# A nanobody against a DPANN nuclease domain, mutation by mutation

The target was the Phage-Barnase-EndoU-ColicinE5/D-RelE like nuclease 3 domain-containing protein from the DPANN group.

Target sequence: MGIIFEVIDKINRKIHLSMERWSHIRQHHPNVEYSEEVRETLLHPDKIIMDEREGVENCFKYFKHKNQKSRFLKVVVRFLNTNGFVLSAHFVRDIR

Starting nanobody, numbered sequentially along the chain: QVQLQESGGGLVQPGGSLRLSCAASGSIFDLLDFGWYRQDPGKGRELVALIFAEGITEYAGSVKGRFTISRDNAKNTVYLEMSSLKPEDTAVYYCNAFVENESSELEEFWGQGTQVTVSS

Modelled complex:
């Protein structure tokens, strides 16, 4: 079991994407083609919205070069203390 | 749709051990990610351990090395094995399950909780 990447966000929290979660994303959301799209969204989000679920944050980033209508990548992260785990990622049309 | 029932709580001396169980109903157990939360009176819930459907685990720093989360897919049950218990571990422990639904939204399910008391 391995880690695709680790990043440090703007408030010094470590966020991890595991190989298992990446496989989940690829299986359910194949238009998320590269794990770098997830990494870039965590490092440089256009917006972060706190989810109603405890410890869950949604990070959004626009990808203007995607050949599709849904160009905001939504990355869902669950935090435990200062460690975050990517739960899923998929493209949406609008930030909501 | 999914119902969770915790068991295994009780009174234990400092340094002791307990195993909590979370029995899940329904046909989607293998798809669920699970967490154990705990709550002291007058405080919010604290996430102490996670286990994903794929079997990866993560722990809060305060319990790492002392608690072990596991799952038995044949019994539709998640466990929290707690050792080297401290008075600070006294809390109501809740089982939580979550899954990404067909609309790409996170659904959550909660049990009713089981009391753990660590006292001389």
């Amino acid at each position: 079991m391995g880690i695709i990447f680790e990043v440090i966000d703007k408030i010094n929290r470590k966020i991890h994407l595991s190989m298992e979660r990446w496989s989940h994303i690829r299986q359910h959301h194949p238009n998320v083609e590269y794990s770098e799209e997830v990494r870039e969204t965590l490092l440089h989000p256009d917006k972060i919205i706190m989810d109603e679920r405890e410890g869950v944050e949604n990070c959004f980033k626009y990808f203007k070069h995607k050949n599709q209508k849904s160009r905001f990548l939504k990355v869902v992260v669950r935090f435990l203390n200062t460690n975050g785990f990517v739960l899923s990622a998929h493209f949406v049309r609008d930030i909501r | 749709q999914v119902q969770l029932q915790e068991s295994g709580g009780g009174l234990v001396q400092p340094g002791g051990s307990l195993r909590l169980s979370c029995a899940a109903s329904g046909s989607i157990f293998d798809l669920l990610d699970f967490g154990w939360y705990r709550q002291d009176p007058g405080k919010g819930r604290e996430l102490v351990a996670l286990i994903f459907a794929e079997g990866i685990t993560e722990y809060a720093g305060s319990v790492k090395g002392r608690f072990t989360i596991s799952r038995d897919n044949a019994k539709n049950t998640v466990y929290l094995e707690m050792s080297s218990l401290k008075p600070e571990d006294t809390a109501v422990y809740y089982c939580n399950a979550f899954v990404e639904n067909e609309s790409s939204e996170l659904e959550e399910f909660w049990g009713q909780g089981t009391q753990v008391t660590v006292s001389s």

All structures and outcomes here were computed, so each verdict is a prediction rather than a measurement.

## Around the target's Glu20, Arg21 and Arg78

The first candidate carried D33N in CDR1, where the binder's Asp33 formed a salt bridge with the target's Arg21. There was reason to expect stronger binding, and this design became the baseline. Asn33 only grazed Arg21, but the binder gained hydrogen bonds from Arg45 and Asn96 to the target's Glu54 and Arg78, respectively, and its Leu106 reached the target's Val56. These gains may have outweighed the lost salt bridge.

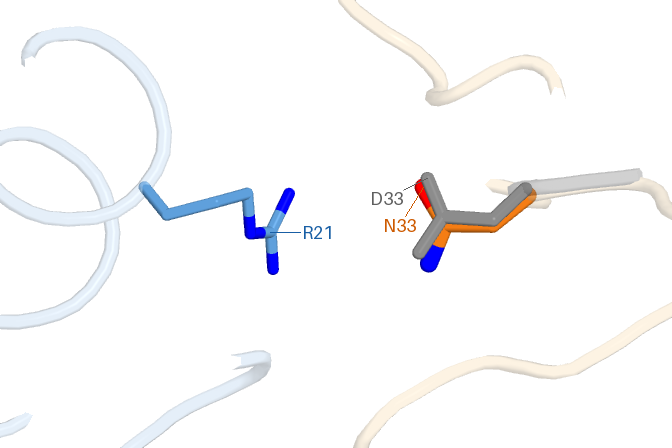
D33N beside the target's Arg21, with the old side chain in gray, the new one in orange and the target residue in blue. In every panel, a dashed line is a polar contact in that particular model; the description keeps to bonds found in a majority of the models.

I56N replaced a CDR2 isoleucine that rested against the target's Glu20. I read the prediction as a non-event for binding, and the baseline kept Ile56. Asn56 found no lasting partner, and the hydrogen bonds from the binder's Arg45 and Asn96 disappeared. That cast doubt on those bonds as the explanation for the previous gain.

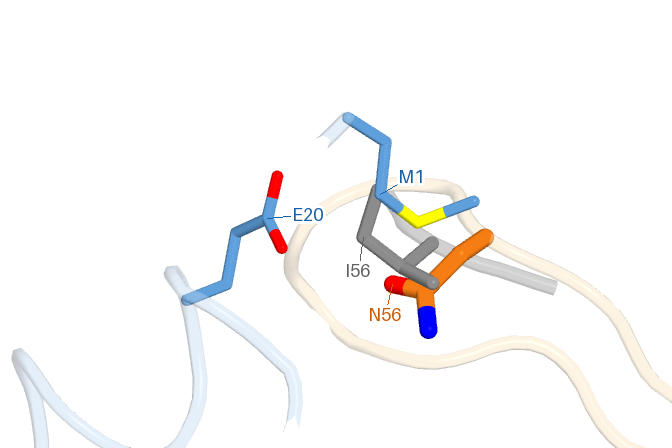
I56N with the target's Met1 and Glu20.

N96G removed the side chain at the base of CDR3 that hydrogen-bonded to the target's Arg78. Compared with the baseline, this candidate showed about the same predicted affinity and was set aside. Gly96 made no stable contact, while the binder's Phe52 picked up the target's Phe85. The hydrogen bond was apparently dispensable or easily offset.

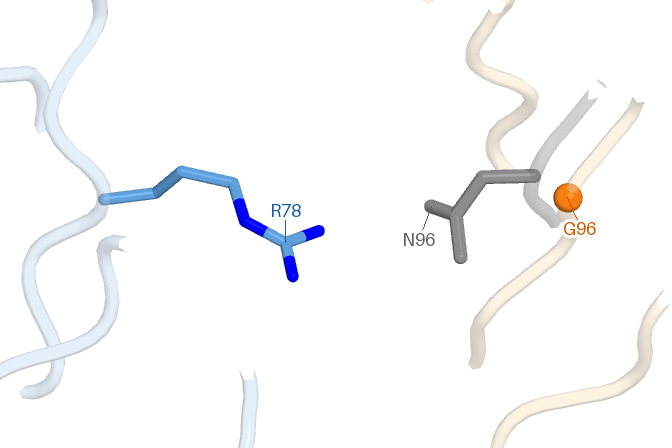
N96G with the target's Arg78.

## The glutamates of CDR2 and CDR3

E58S shortened a CDR2 glutamate that hydrogen-bonded to the target's His16 and lay against its Phe85. Predicted binding was weaker, so Glu58 stayed. The complex could not be modelled reliably, but serine was plausibly too short to replace those contacts.

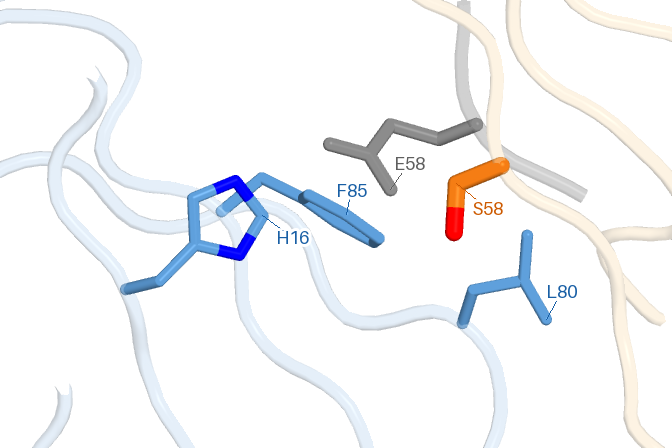
E58S with the target's His16, Leu80 and Phe85.

E108R reversed a charge in CDR3, where the binder's Glu108 leaned on the target's Arg53 and formed a salt bridge with its Arg78. Much weaker binding was to be expected, and the mutation was dropped. No trustworthy pose emerged. A positive side chain facing two arginines probably turned attraction into repulsion.

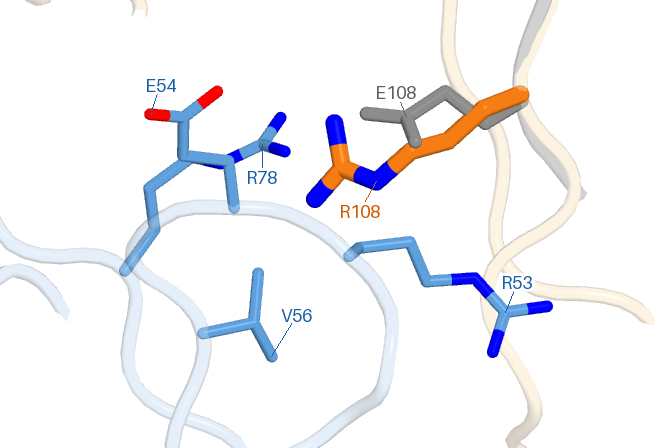
E108R laid onto the earlier design's pose, with the target's Arg53, Glu54, Val56 and Arg78.

E100Y changed the CDR3 glutamate that hydrogen-bonded to the target's His24, His29 and Ser88. As I read the prediction, this was a large loss for binding, and the baseline stood. The binder's placement was uncertain, but a bulky ring with one hydroxyl seemed a poor substitute for a carboxylate, which can accept several hydrogen bonds at once.

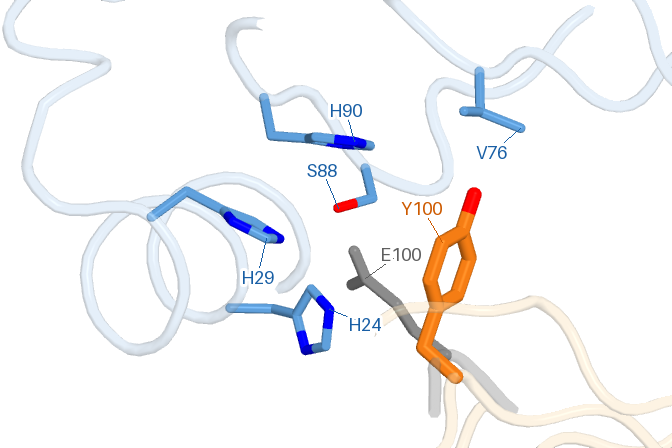
E100Y laid onto the earlier design's pose, with target residues including His24, His29 and Ser88.

E100S put a small polar residue in place of that same hydrogen-bonding glutamate. Relative to the baseline, computed affinity fell steeply, and Glu100 was retained. Again there was no dependable structure. Since a large and a small replacement both failed, the site probably needed glutamate's charge and reach.

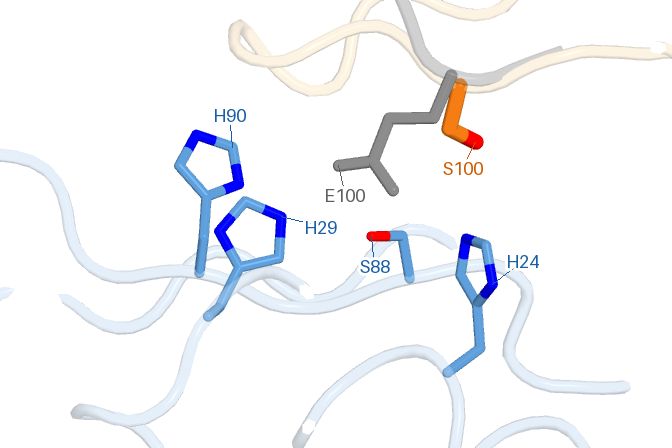
E100S with the target's His24, His29, Ser88 and His90.

## CDR1 and CDR2, opposite the target's Arg21 and Phe85

A53L enlarged a CDR2 alanine that had no consistent contact with the target. Modelled binding was stronger, and the mutation joined D33N in the baseline. Leu53 had no regular partner either, but the pose shifted. The binder's Tyr37 traded its hydrogen bond to the target's Arg78 for packing against Leu80, and its Arg45 exchanged a backbone hydrogen bond to the target's Glu54 for a salt bridge. Its Phe52 left the target's Leu87 and met Glu20. The benefit therefore seemed indirect.

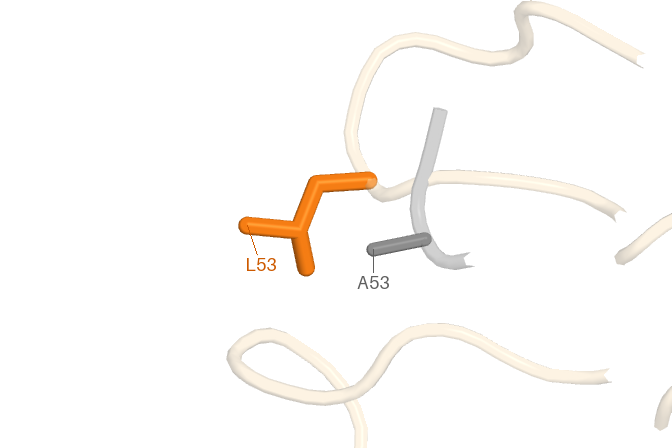
A53L, with no target residue close enough to be drawn.

F52L removed the CDR2 ring that now lay against the target's Glu20 and Arg21. There were grounds to expect far weaker binding, so the baseline kept Phe52. The candidate could not be placed with confidence. In this setting, the flat ring may have supported the pose against the target's helix in a way that leucine could not.

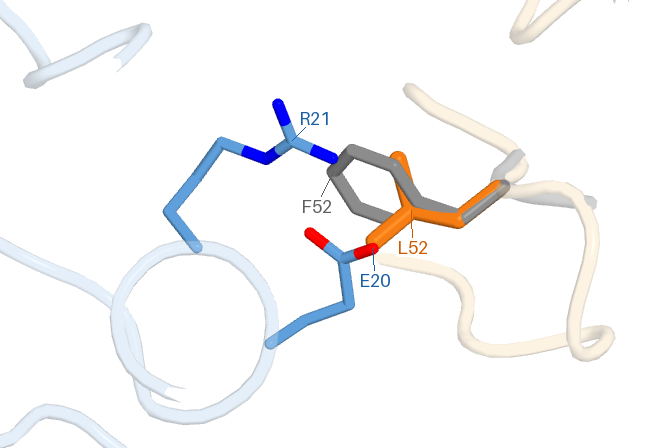
F52L laid onto the earlier design's pose, with the target's Glu20 and Arg21.

E58R reversed the charge of the binder's Glu58, which in this pose hydrogen-bonded to the target's Ser18. I took the computed result as a heavy loss for binding, and the mutation went no further. No reliable pose was available. Together with E58S, it suggested that the carboxylate mattered, since a long side chain alone was not enough.

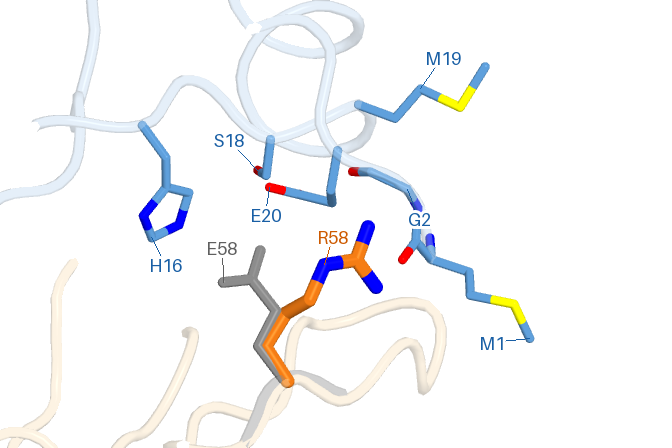
E58R laid onto the earlier design's pose, with target residues including His16, Ser18 and Glu20.

N33D restored the original CDR1 aspartate where the binder's Asn33 only brushed the target's Arg21. Against the baseline, this candidate showed a large loss of predicted affinity, and Asn33 stayed. Asp33 also merely brushed Arg21, without recovering the salt bridge. The binder's Glu108 gained contact with the target's Arg53, while its Leu106 lost the target's Leu87. An unpaired charge may have been costly in this pose, though the contacts hardly explained so large a drop.

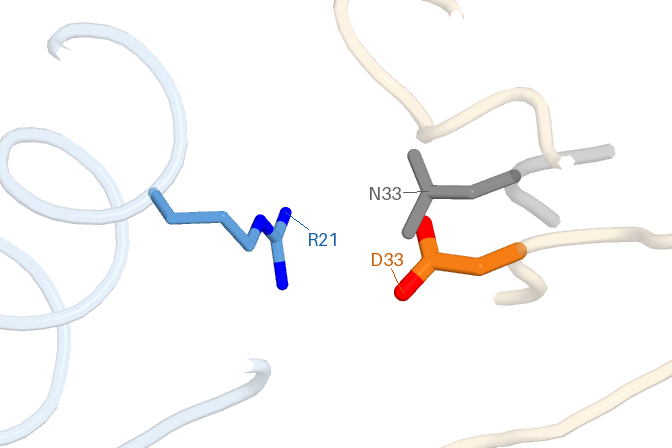
N33D with the target's Arg21.

I56P introduced proline where the binder's Ile56 touched the target's Glu20. Predicted binding was about the same, leaving the baseline unchanged. Pro56 kept that contact. With asparagine also tolerated, this position appeared to ask little of its side chain.

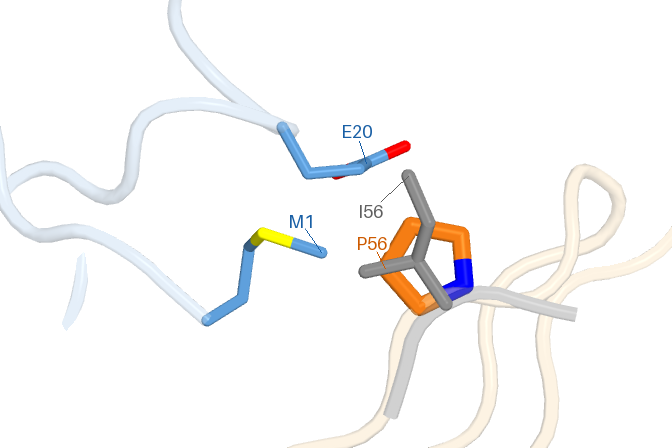
I56P with the target's Met1 and Glu20.

F52S exchanged the binder's Phe52, still resting on the target's Glu20 and Arg21, for serine. There was reason to expect much weaker binding, and the candidate was discarded. Its pose was unresolved. As with leucine, the likely cost was losing a broad packing surface on which this baseline depended.

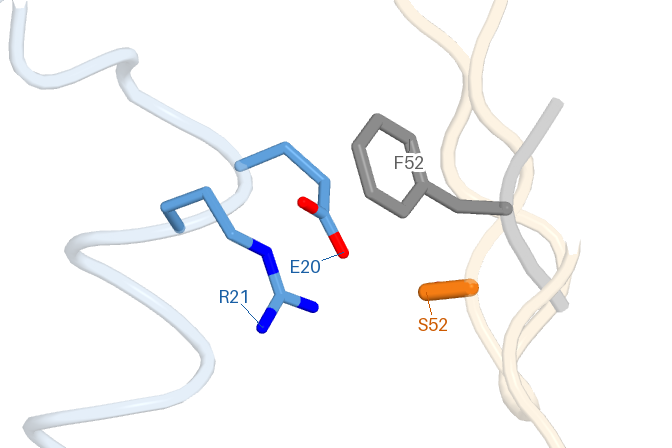
F52S with the target's Glu20 and Arg21.

L50F enlarged a CDR2 leucine that sat against the target's Phe85. To my eye, the prediction meant a major loss for binding, and Leu50 remained. Phe50 still touched Phe85, and the binder even gained contacts, including a salt bridge from its Glu54 to the target's Arg21. However, its Glu58 lost the hydrogen bond to the target's Ser18, and its Glu100 stopped packing against the target's His29. The extra bulk may have unsettled these sensitive glutamates.

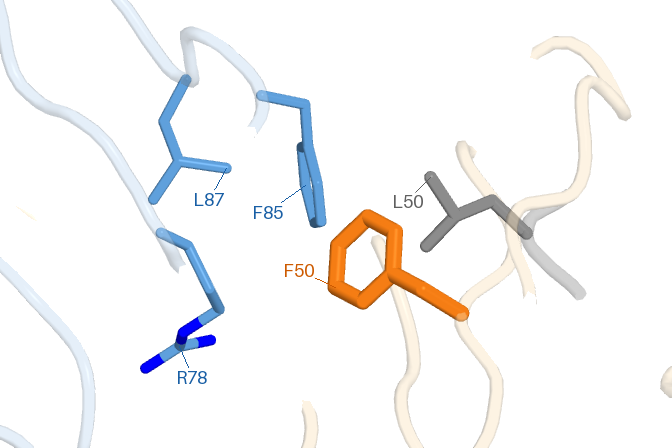
L50F with the target's Arg78, Phe85 and Leu87.

The next candidate combined L31E and N33D in CDR1 with F52L in CDR2. The binder's Leu31 had no stable contact, its Asn33 grazed the target's Arg21, and its Phe52 lay on the target's Glu20 and Arg21. Compared with the baseline, the combination gained predicted affinity, and all three mutations were carried forward.

The pose shifted again. The binder's Glu31 had no lasting partner, but its Asp33 regained the salt bridge with the target's Arg21, and its Leu52 settled on the target's Phe85. Among other changes, its Leu53 reached the target's Arg21, and its Tyr37 and Glu54 hydrogen-bonded to the target's Arg78 and Ser18, respectively. N33D and F52L had each been very damaging alone, so the new pose probably gave them more suitable surroundings. L31E was never tried alone, and no single mutation could take the credit.

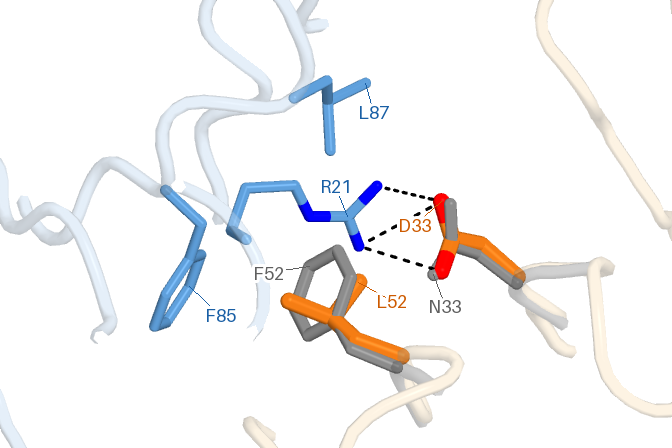
F52L and N33D, with the old binder laid onto the new pose beside the target's Arg21, Phe85 and Leu87.

## Around the target's Arg53 loop and Arg21 helix

E108D shortened the CDR3 glutamate, which by now simply rested against the target's Arg53. Computed binding was stronger, and Asp108 entered the baseline. It kept the packing and added a salt bridge with Arg53. The shorter side chain probably positioned the negative charge better, consistent with the penalty for arginine here.

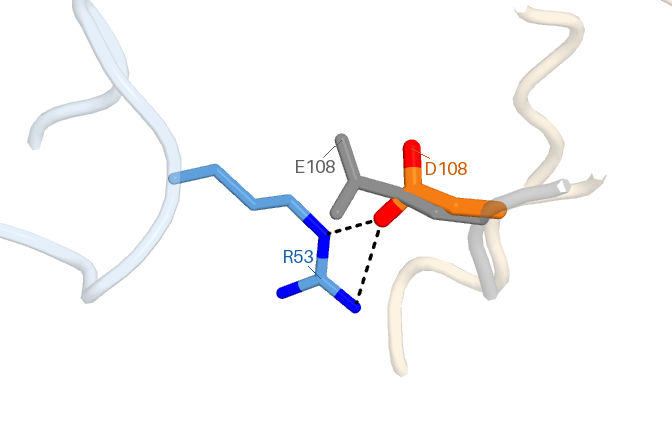
E108D with the target's Arg53.

E54K reversed the charge of the binder's Glu54 in CDR2, which hydrogen-bonded to the target's Ser18, touched its Glu20 and formed a salt bridge with its Arg21. Far weaker binding was to be expected, and the glutamate was kept. Lys54 touched only Glu20, while the binder's Leu52 and Leu53 lost the target's Phe85 and Arg21. New hydrogen bonds from the binder's Glu58 and Glu100 did not compensate. Losing the charge pair likely loosened this stretch of CDR2.

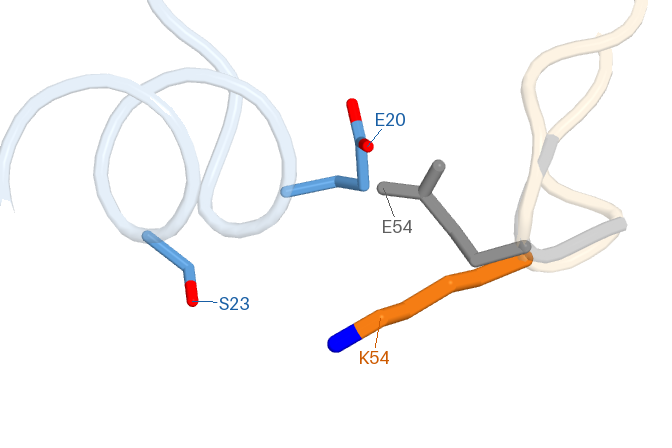
E54K, with the old binder laid onto the new pose beside the target's Glu20 and Ser23.

L106F altered a CDR3 leucine that nestled among the target's Arg53, Val56 and Leu87 and made a backbone hydrogen bond to that arginine. I saw the predicted effect on binding as neutral, and Leu106 stayed. Phe106 kept the backbone bond but packed against the target's Val76, Leu87 and Ser88, while the binder's Glu58 lost a hydrogen bond to the target's Asn81. One set of largely hydrophobic contacts apparently substituted for another.

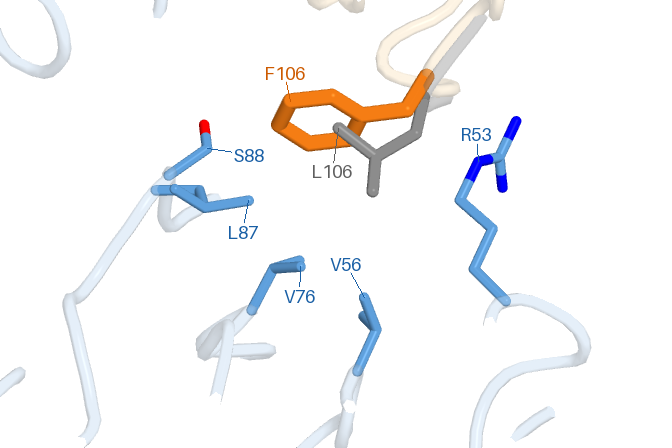
L106F with the target's Arg53, Val56, Val76, Leu87 and Ser88.

L53F placed an aromatic ring where the binder's Leu53 touched the target's Arg21. Relative to the baseline, this candidate showed a gain in predicted affinity and was kept. Phe53 spread across the target's Glu20, Arg21 and His24, although the binder's Ile56 lost contact with the target's His16. The broader side chain probably covered the helix more effectively.

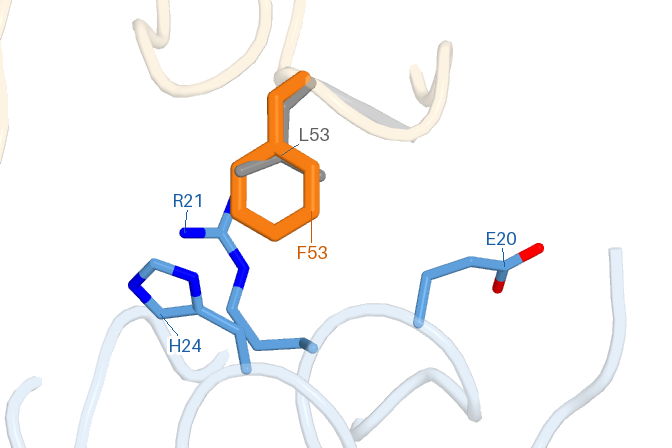
L53F with the target's Glu20, Arg21 and His24.

## The interface as a whole

The best design carried L31E, F52L, A53F and E108D, with position 33 back at its original aspartate. Its interface was modelled with confidence, and its predicted binding was far better than the starting nanobody's.

Final sequence: QVQLQESGGGLVQPGGSLRLSCAASGSIFDELDFGWYRQDPGKGRELVALILFEGITEYAGSVKGRFTISRDNAKNTVYLEMSSLKPEDTAVYYCNAFVENESSELEDFWGQGTQVTVSS

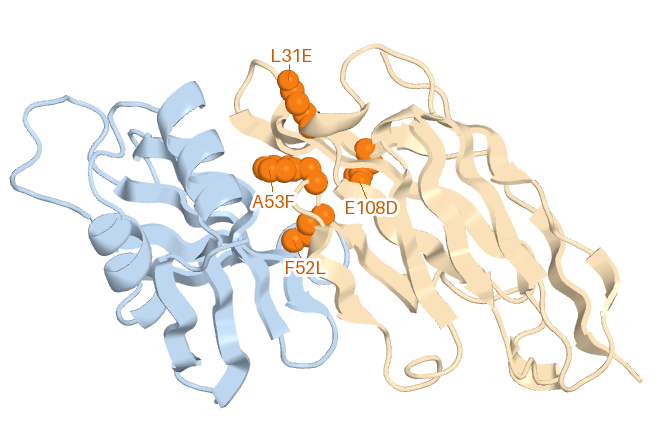
The whole final complex, with the target in pale blue, the binder in pale orange and the side chains that differ from the start as orange spheres.

The predictions favored acidic binder residues facing the target's arginines and polar groups. Asp33 and Glu54 paired with the target's Arg21, and Asp108 paired with its Arg53. The binder's Glu100 hydrogen-bonded to the target's His29 and Ser88, and its Glu58 to the target's Asn81 and Asn83.

They also favored hydrophobic side chains sized to their sites: phenylalanine at binder position 53 over the helix, leucine at 50 against the target's Phe85, and leucine or phenylalanine at 106 against its Leu87. Binder positions 56 and 96 tolerated the changes tried. Positions 33 and 52 depended on context, with asparagine and phenylalanine favored in one pose, and aspartate and leucine working together alongside Glu31 in another.

The changes to avoid, by these predictions, were positive charges at binder positions 54, 58 and 108, serine at 52 or 58, replacement of Glu100, and added bulk at 50.